# Side-chain swaps in a minibinder against a DUF1398 domain-containing protein

The target was a DUF1398 domain-containing protein from leotiomyceta.

Target sequence: MTLTPIQQVFAQVHSPTSLTFPETIALLLNLGVTRYHVDYISRTTTTYTPRPASKSAADSTSPSAATSTGQTPIATEQMAMPAPAVNPDTSWDAAALARAIRRVQGRQTVYAEFVRECVDAGVAGYIACLVGKRVLYYGLNGDVHVEWFPGAEPMGHK

Starting minibinder sequence: MDPFFERLSPKDQARLTQRAQILAQAAHESPATDEEAVRQAERFLDQAALLDGKLDPPEGRAAFIRRVLAALERLRRQ

This is the structural model for those sequences.
């Protein structure tokens, strides 16, 4: 076994048999991932996994796991991902992005097609916030679209 | 070996096996007891409609959990 469990999840995301978005989120949360960042420019995916604090055991010992282990409190794992070349002249197209999102959620496209549609809509990357239940899509020049997970949008943001 | 598993299409068998392997690998690295691994698998099933809900019947849930535990045992023998 050469792939980590997180790498296996993203291998399945990119495969023709594709994980669904709910399956992907459920697997990543089970692995302790709370956030991931897809960057089409660098062609990387980075995951963020808070480390368990040893003090959560009923011990009254050292309060900092990061201090005792020398590790940072949030682990990162970065892996390559395929993406088309980003054209710096592409304009942000919010309507095209909305269509790309609906198409992949409706299983009309696979992830590779979704990535192409996003790049063509001017998306440079996105941050999936698994605890916050939303995706932050961003463009080259500071445009942002917040996409809530289905059913997670707060009532006052319609 | 598992009658529920054998009734699935080859595509669905591959999906079930891959998800079970990911959970088993995570449980092995934790490490988790069998009981903890079962709870993790149940949480995953509650959060996702694996195979578009084909595992929602109790027989399907049990088959997936057996698959996770079998994969975990294989990892422990290595």

All structures and changes in binding were computed, not measured in the laboratory.

## L23Q

Once L23Q was introduced, the predicted interaction with the target persisted essentially unaltered. On binder helix 2, L23 had rested against target L27 and N30, whereas glutamine made a hydrogen bond to N30. Binder A48 also lost contact with target E23. The polar bond may have offset the lost packing, and the starting design remained the current lead.

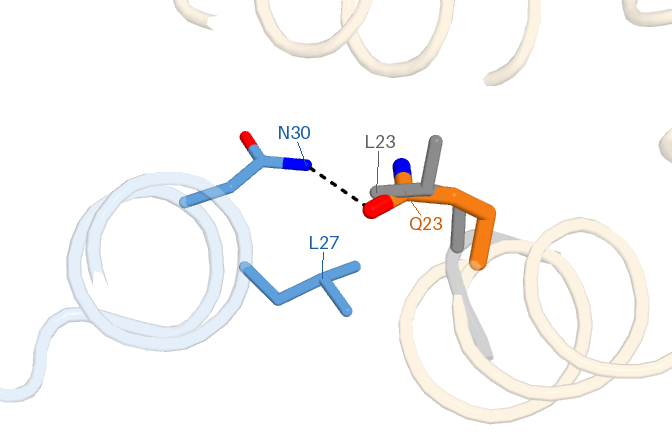
L23Q beside target L27 and N30, with the old side chain gray, the new one orange and target residues blue. Throughout, dashed lines are the polar contacts of just the one model drawn; some don't hold up in repeat predictions, and the text doesn't count them.

## Q18L

The Q18L mutant was predicted to bind about as well as the current lead. Leucine preserved this helix 2 position's contact with target Q12 and also reached target L19. New contacts elsewhere came alongside losses, including the salt bridge from binder D52 to target R107. These changes apparently balanced, and the swap was not kept.

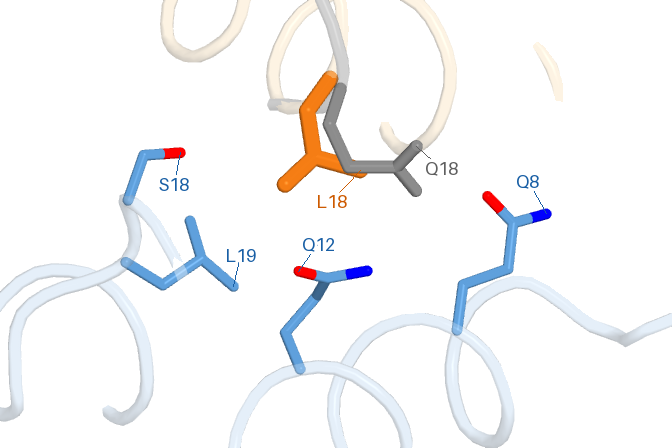
Q18L with target Q8, Q12, S18 and L19.

## R43P

The R43P mutant was expected to lose a great deal of affinity and was discarded. Binder R43 had only grazed target N30, yet with proline the binder could not be placed reliably. Proline lacks the backbone amide hydrogen that helps hold a helix together, so it probably disturbed helix 3 next to the interface residue F44.

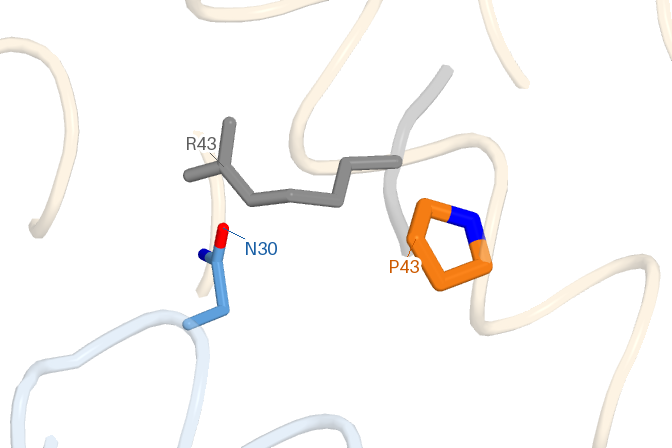
R43P beside target N30.

## Q47S

With Q47S, the modelled binder held the target much as before. Q47, on helix 3, had formed a hydrogen bond to target N30, while the shorter serine merely brushed target A26. That bond therefore seemed dispensable. The current lead was unchanged.

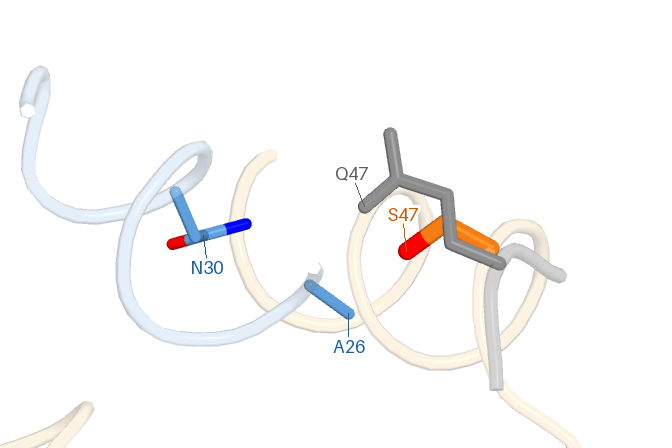
Q47S with target A26 and N30.

## F44S

The model suggested that F44S left affinity lower than before. The phenylalanine ring had extended from binder helix 3 onto A26 and L27 of a target helix, and no dependable bound arrangement emerged without it. Small, polar serine presumably could not cover this nonpolar patch, and F44 was retained.

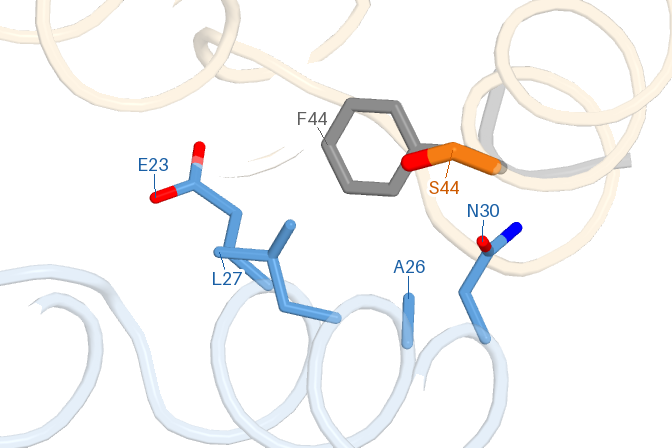
F44S with target E23, A26, L27 and N30.

## D34P

Once D34P was introduced, the computed interaction stayed about as strong, and the swap was set aside. Neither residue made a lasting contact with the target. Position 34 lay at the start of binder helix 3, where proline is usually easier to accommodate, which may explain the contrast with R43P.

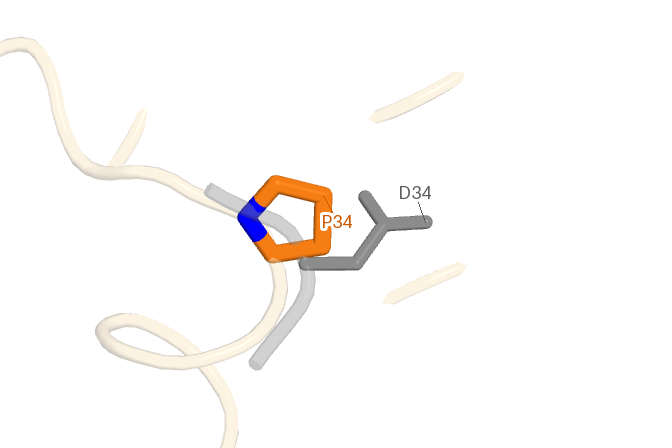
D34P, with no target residue near enough to be drawn.

## L23Y

The L23Y mutant was predicted to bind less avidly than the current lead and was dropped. Leucine had fitted against target L27 and N30, but the tyrosine mutant's placement was uncertain. Since glutamine had been tolerated here, the bulk of the ring was a likelier cause than its polar hydroxyl.

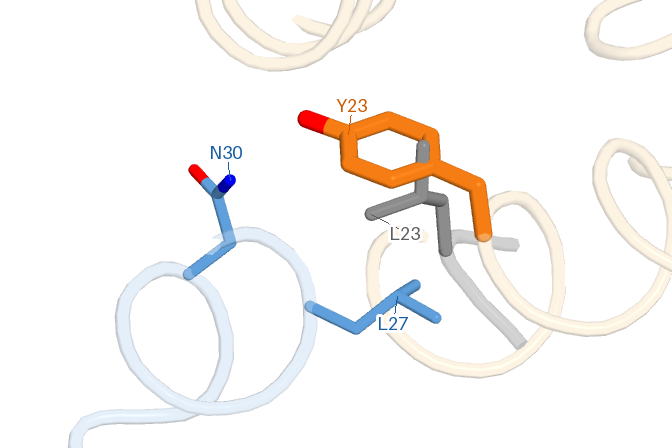
L23Y beside target L27 and N30.

## F44Q

The F44Q mutant was expected to lose affinity and was not adopted. As with serine, the model could not settle on a complex. Glutamine's extra length did not rescue predicted binding, suggesting that target A26 and L27 called for a broad hydrophobic partner.

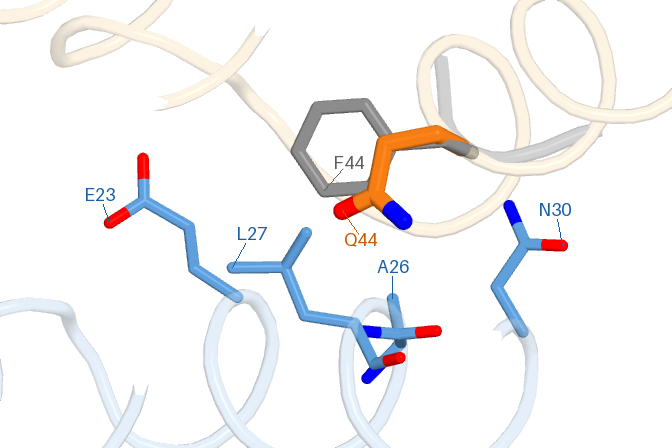
F44Q with target E23, A26, L27 and N30.

## Q47I

With Q47I, the binder was predicted to hold the target about as before. Isoleucine exchanged the hydrogen bond to target N30 for nonpolar contact with target A26 and L29. Binder Q18 gained a hydrogen bond to target Q12, while binder A48 left target E23. Position 47 seemed to accept either chemistry, and the current lead stood.

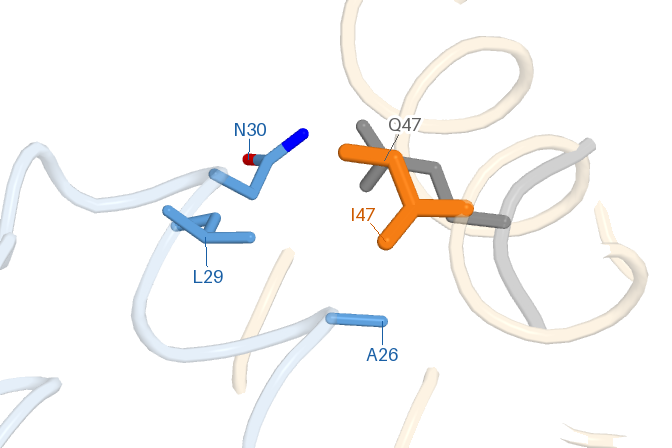
Q47I with target A26, L29 and N30.

## Q18H

The model suggested that Q18H left affinity roughly where it was. Histidine lay against target Q12, as glutamine had, and added a hydrogen bond to it. Such a bond may do little more than replace bonds to water. The swap was not carried forward.

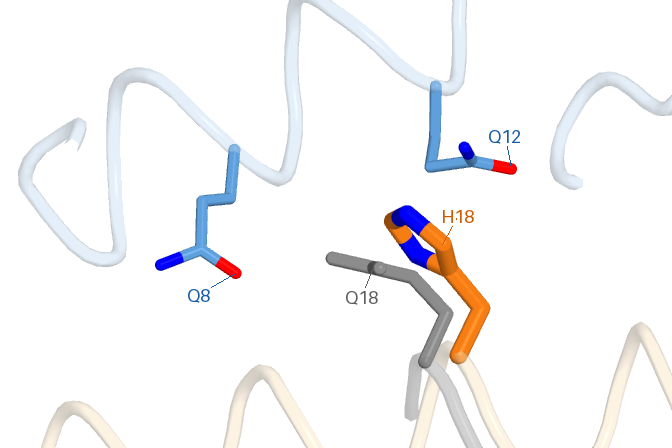
Q18H beside target Q8 and Q12.

## Q18A

Once Q18A was introduced, the predicted interaction strengthened, and this mutant became the current lead. Alanine touched target Q12 just as glutamine had, so the contacts did not explain the gain. It favors helices and has no flexible side chain to immobilize on binding, which may have set it apart from glutamine, leucine and histidine.

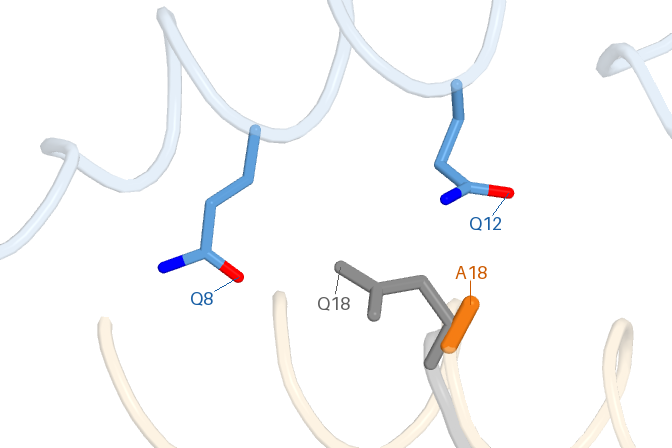
Q18A beside target Q8 and Q12.

## R15T

The R15T mutant, built on Q18A, was predicted to bind less avidly than the current lead. R15, on binder helix 2, had formed a salt bridge with target E23, whereas threonine made no persistent contact. Binder A18 also slipped off target Q12, although binder R19 gained a hydrogen bond there. Threonine probably lacked the reach or charge to engage the target, and R15 stayed.

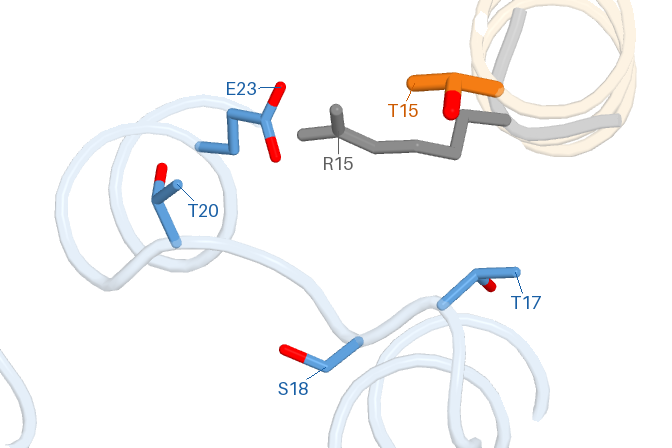
R15T with target T17, S18, T20 and E23.

## A32L

The A32L mutant was expected to gain affinity, and the swap joined Q18A in the current lead. Neither alanine nor leucine at this binder loop position touched the target consistently. Elsewhere, binder L51 settled against target P22 and I25, and binder R19 against target E23, while binder A48 and L50 withdrew from E23. The benefit appeared indirect, and the contacts did not reveal how it arose.

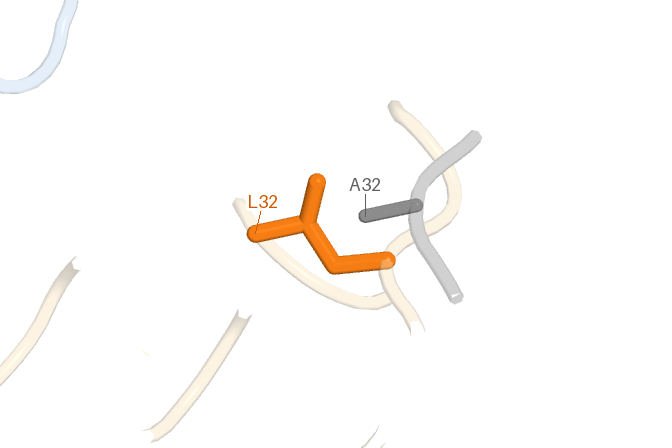
A32L, with no target residue close enough to appear.

## L51M

With L51M, the modelled binder held the target less avidly, and the swap was rejected. In its binder loop, L51 had nestled against target P22, I25 and F149. M51 instead made a backbone hydrogen bond to target E23. Binder A48 regained contact with E23, but other contacts disappeared, including the salt bridge from binder R15. Branched leucine may have fitted the nonpolar cluster better than flexible methionine.

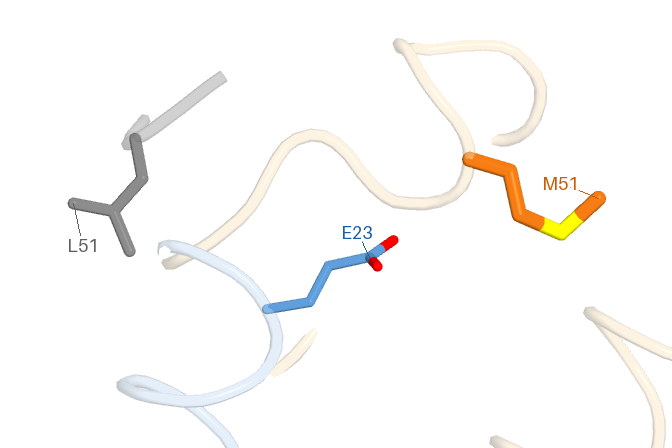
L51M beside target E23, with the old binder laid onto the new pose.

## Q47Y

The model suggested that Q47Y left affinity far lower than before. In the current lead, binder Q47 leaned on target A26, but tyrosine yielded no trustworthy complex. Serine and isoleucine had been tolerated in the starting design, so the large ring plausibly exceeded the available room. Q47 was retained.

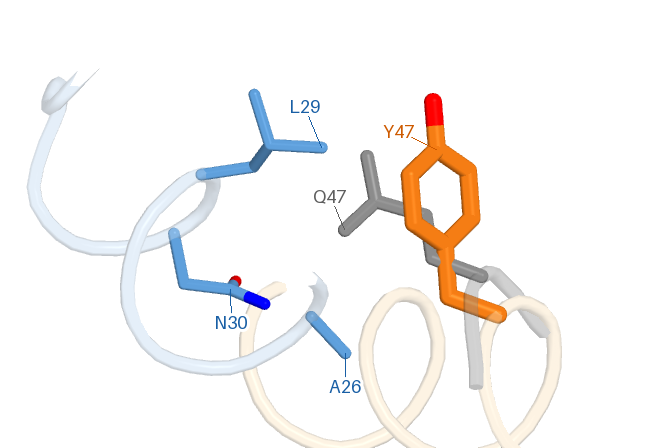
Q47Y with target A26, L29 and N30.

## R43K

Once R43K was introduced, the predicted interaction was little changed, and the current lead kept its arginine. Lysine likewise only skimmed target N30. It preserves both charge and helical compatibility, consistent with the idea that proline had harmed the binder's backbone here.

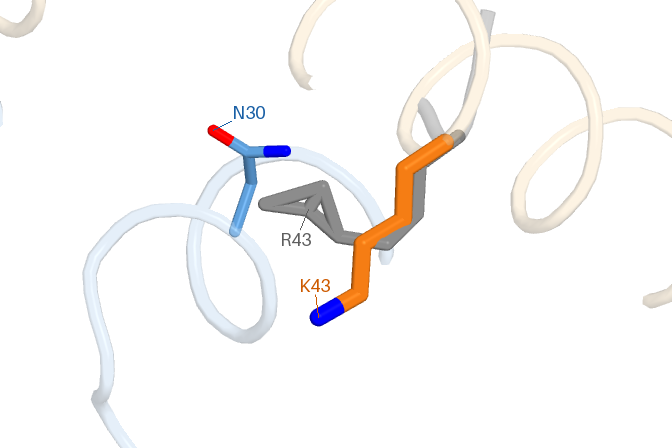
R43K beside target N30.

## R19M

The R19M mutant was predicted to bind far more avidly than the current lead, which it replaced. On binder helix 2, R19 had lain across target L19 and E23 and formed a salt bridge with the latter. Methionine gave up the bridge, kept the packing and extended it to target L27. An uncharged side chain probably suited the surface between these leucines better.

Nearby, binder R15 traded its own bridge to target E23 for a hydrogen bond to the backbone of target T17. Binder A48 took over from L51 against target P22, binder L50 returned to target E23, and binder Q47 left target A26. These shifts may also have contributed.

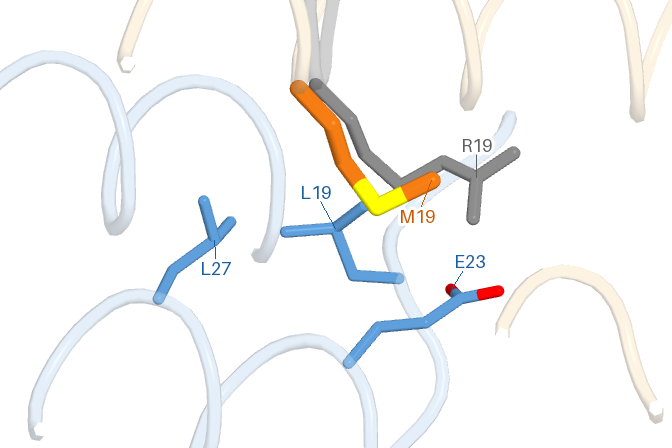
R19M with target L19, E23 and L27.

## Q18A+R19M+A32L

The best design overall carried Q18A+R19M+A32L. It was predicted to bind far better than the starting design, and its interface was modelled with confidence.

Final sequence: MDPFFERLSPKDQARLTAMAQILAQAAHESPLTDEEAVRQAERFLDQAALLDGKLDPPEGRAAFIRRVLAALERLRRQ

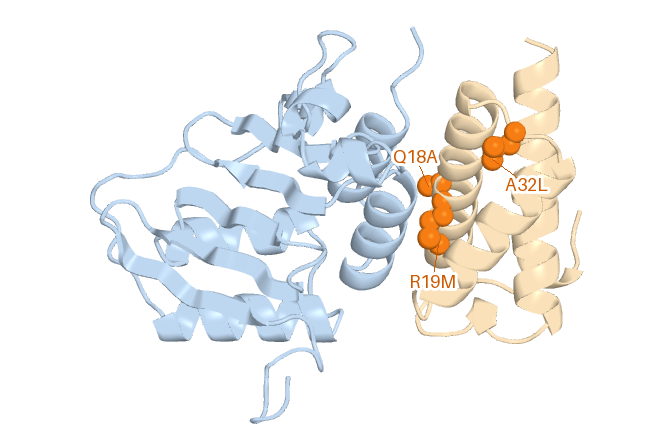
The final complex, with the target pale blue, the binder pale orange and the side chains changed by Q18A+R19M+A32L as orange spheres.

## What the target wanted from a binder

The predictions favored hydrophobic cover for target L19, A26 and L27, supplied by binder M19, I22, L23 and F44. Methionine was much preferred to arginine at binder position 19, and phenylalanine to serine or glutamine at 44. Small alanine did best at 18, opposite target Q12. Leucine was preferred at 51, and also at 32, where it made no lasting contact.

Polar contacts accompanied this core: binder R15 reached the backbone of target T17, binder Q40 bonded to target N30, and binder D52 paired with target R107. Of these positions only 15 was varied, and it favored long arginine over threonine. Salt bridges to target E23 were not required in the final model, and new hydrogen bonds from binder positions 18 and 23 brought no predicted gain.

The predictions argued against tyrosine at binder positions 23 and 47, polar replacements at 44, methionine at 51, and proline within helix 3 at 43.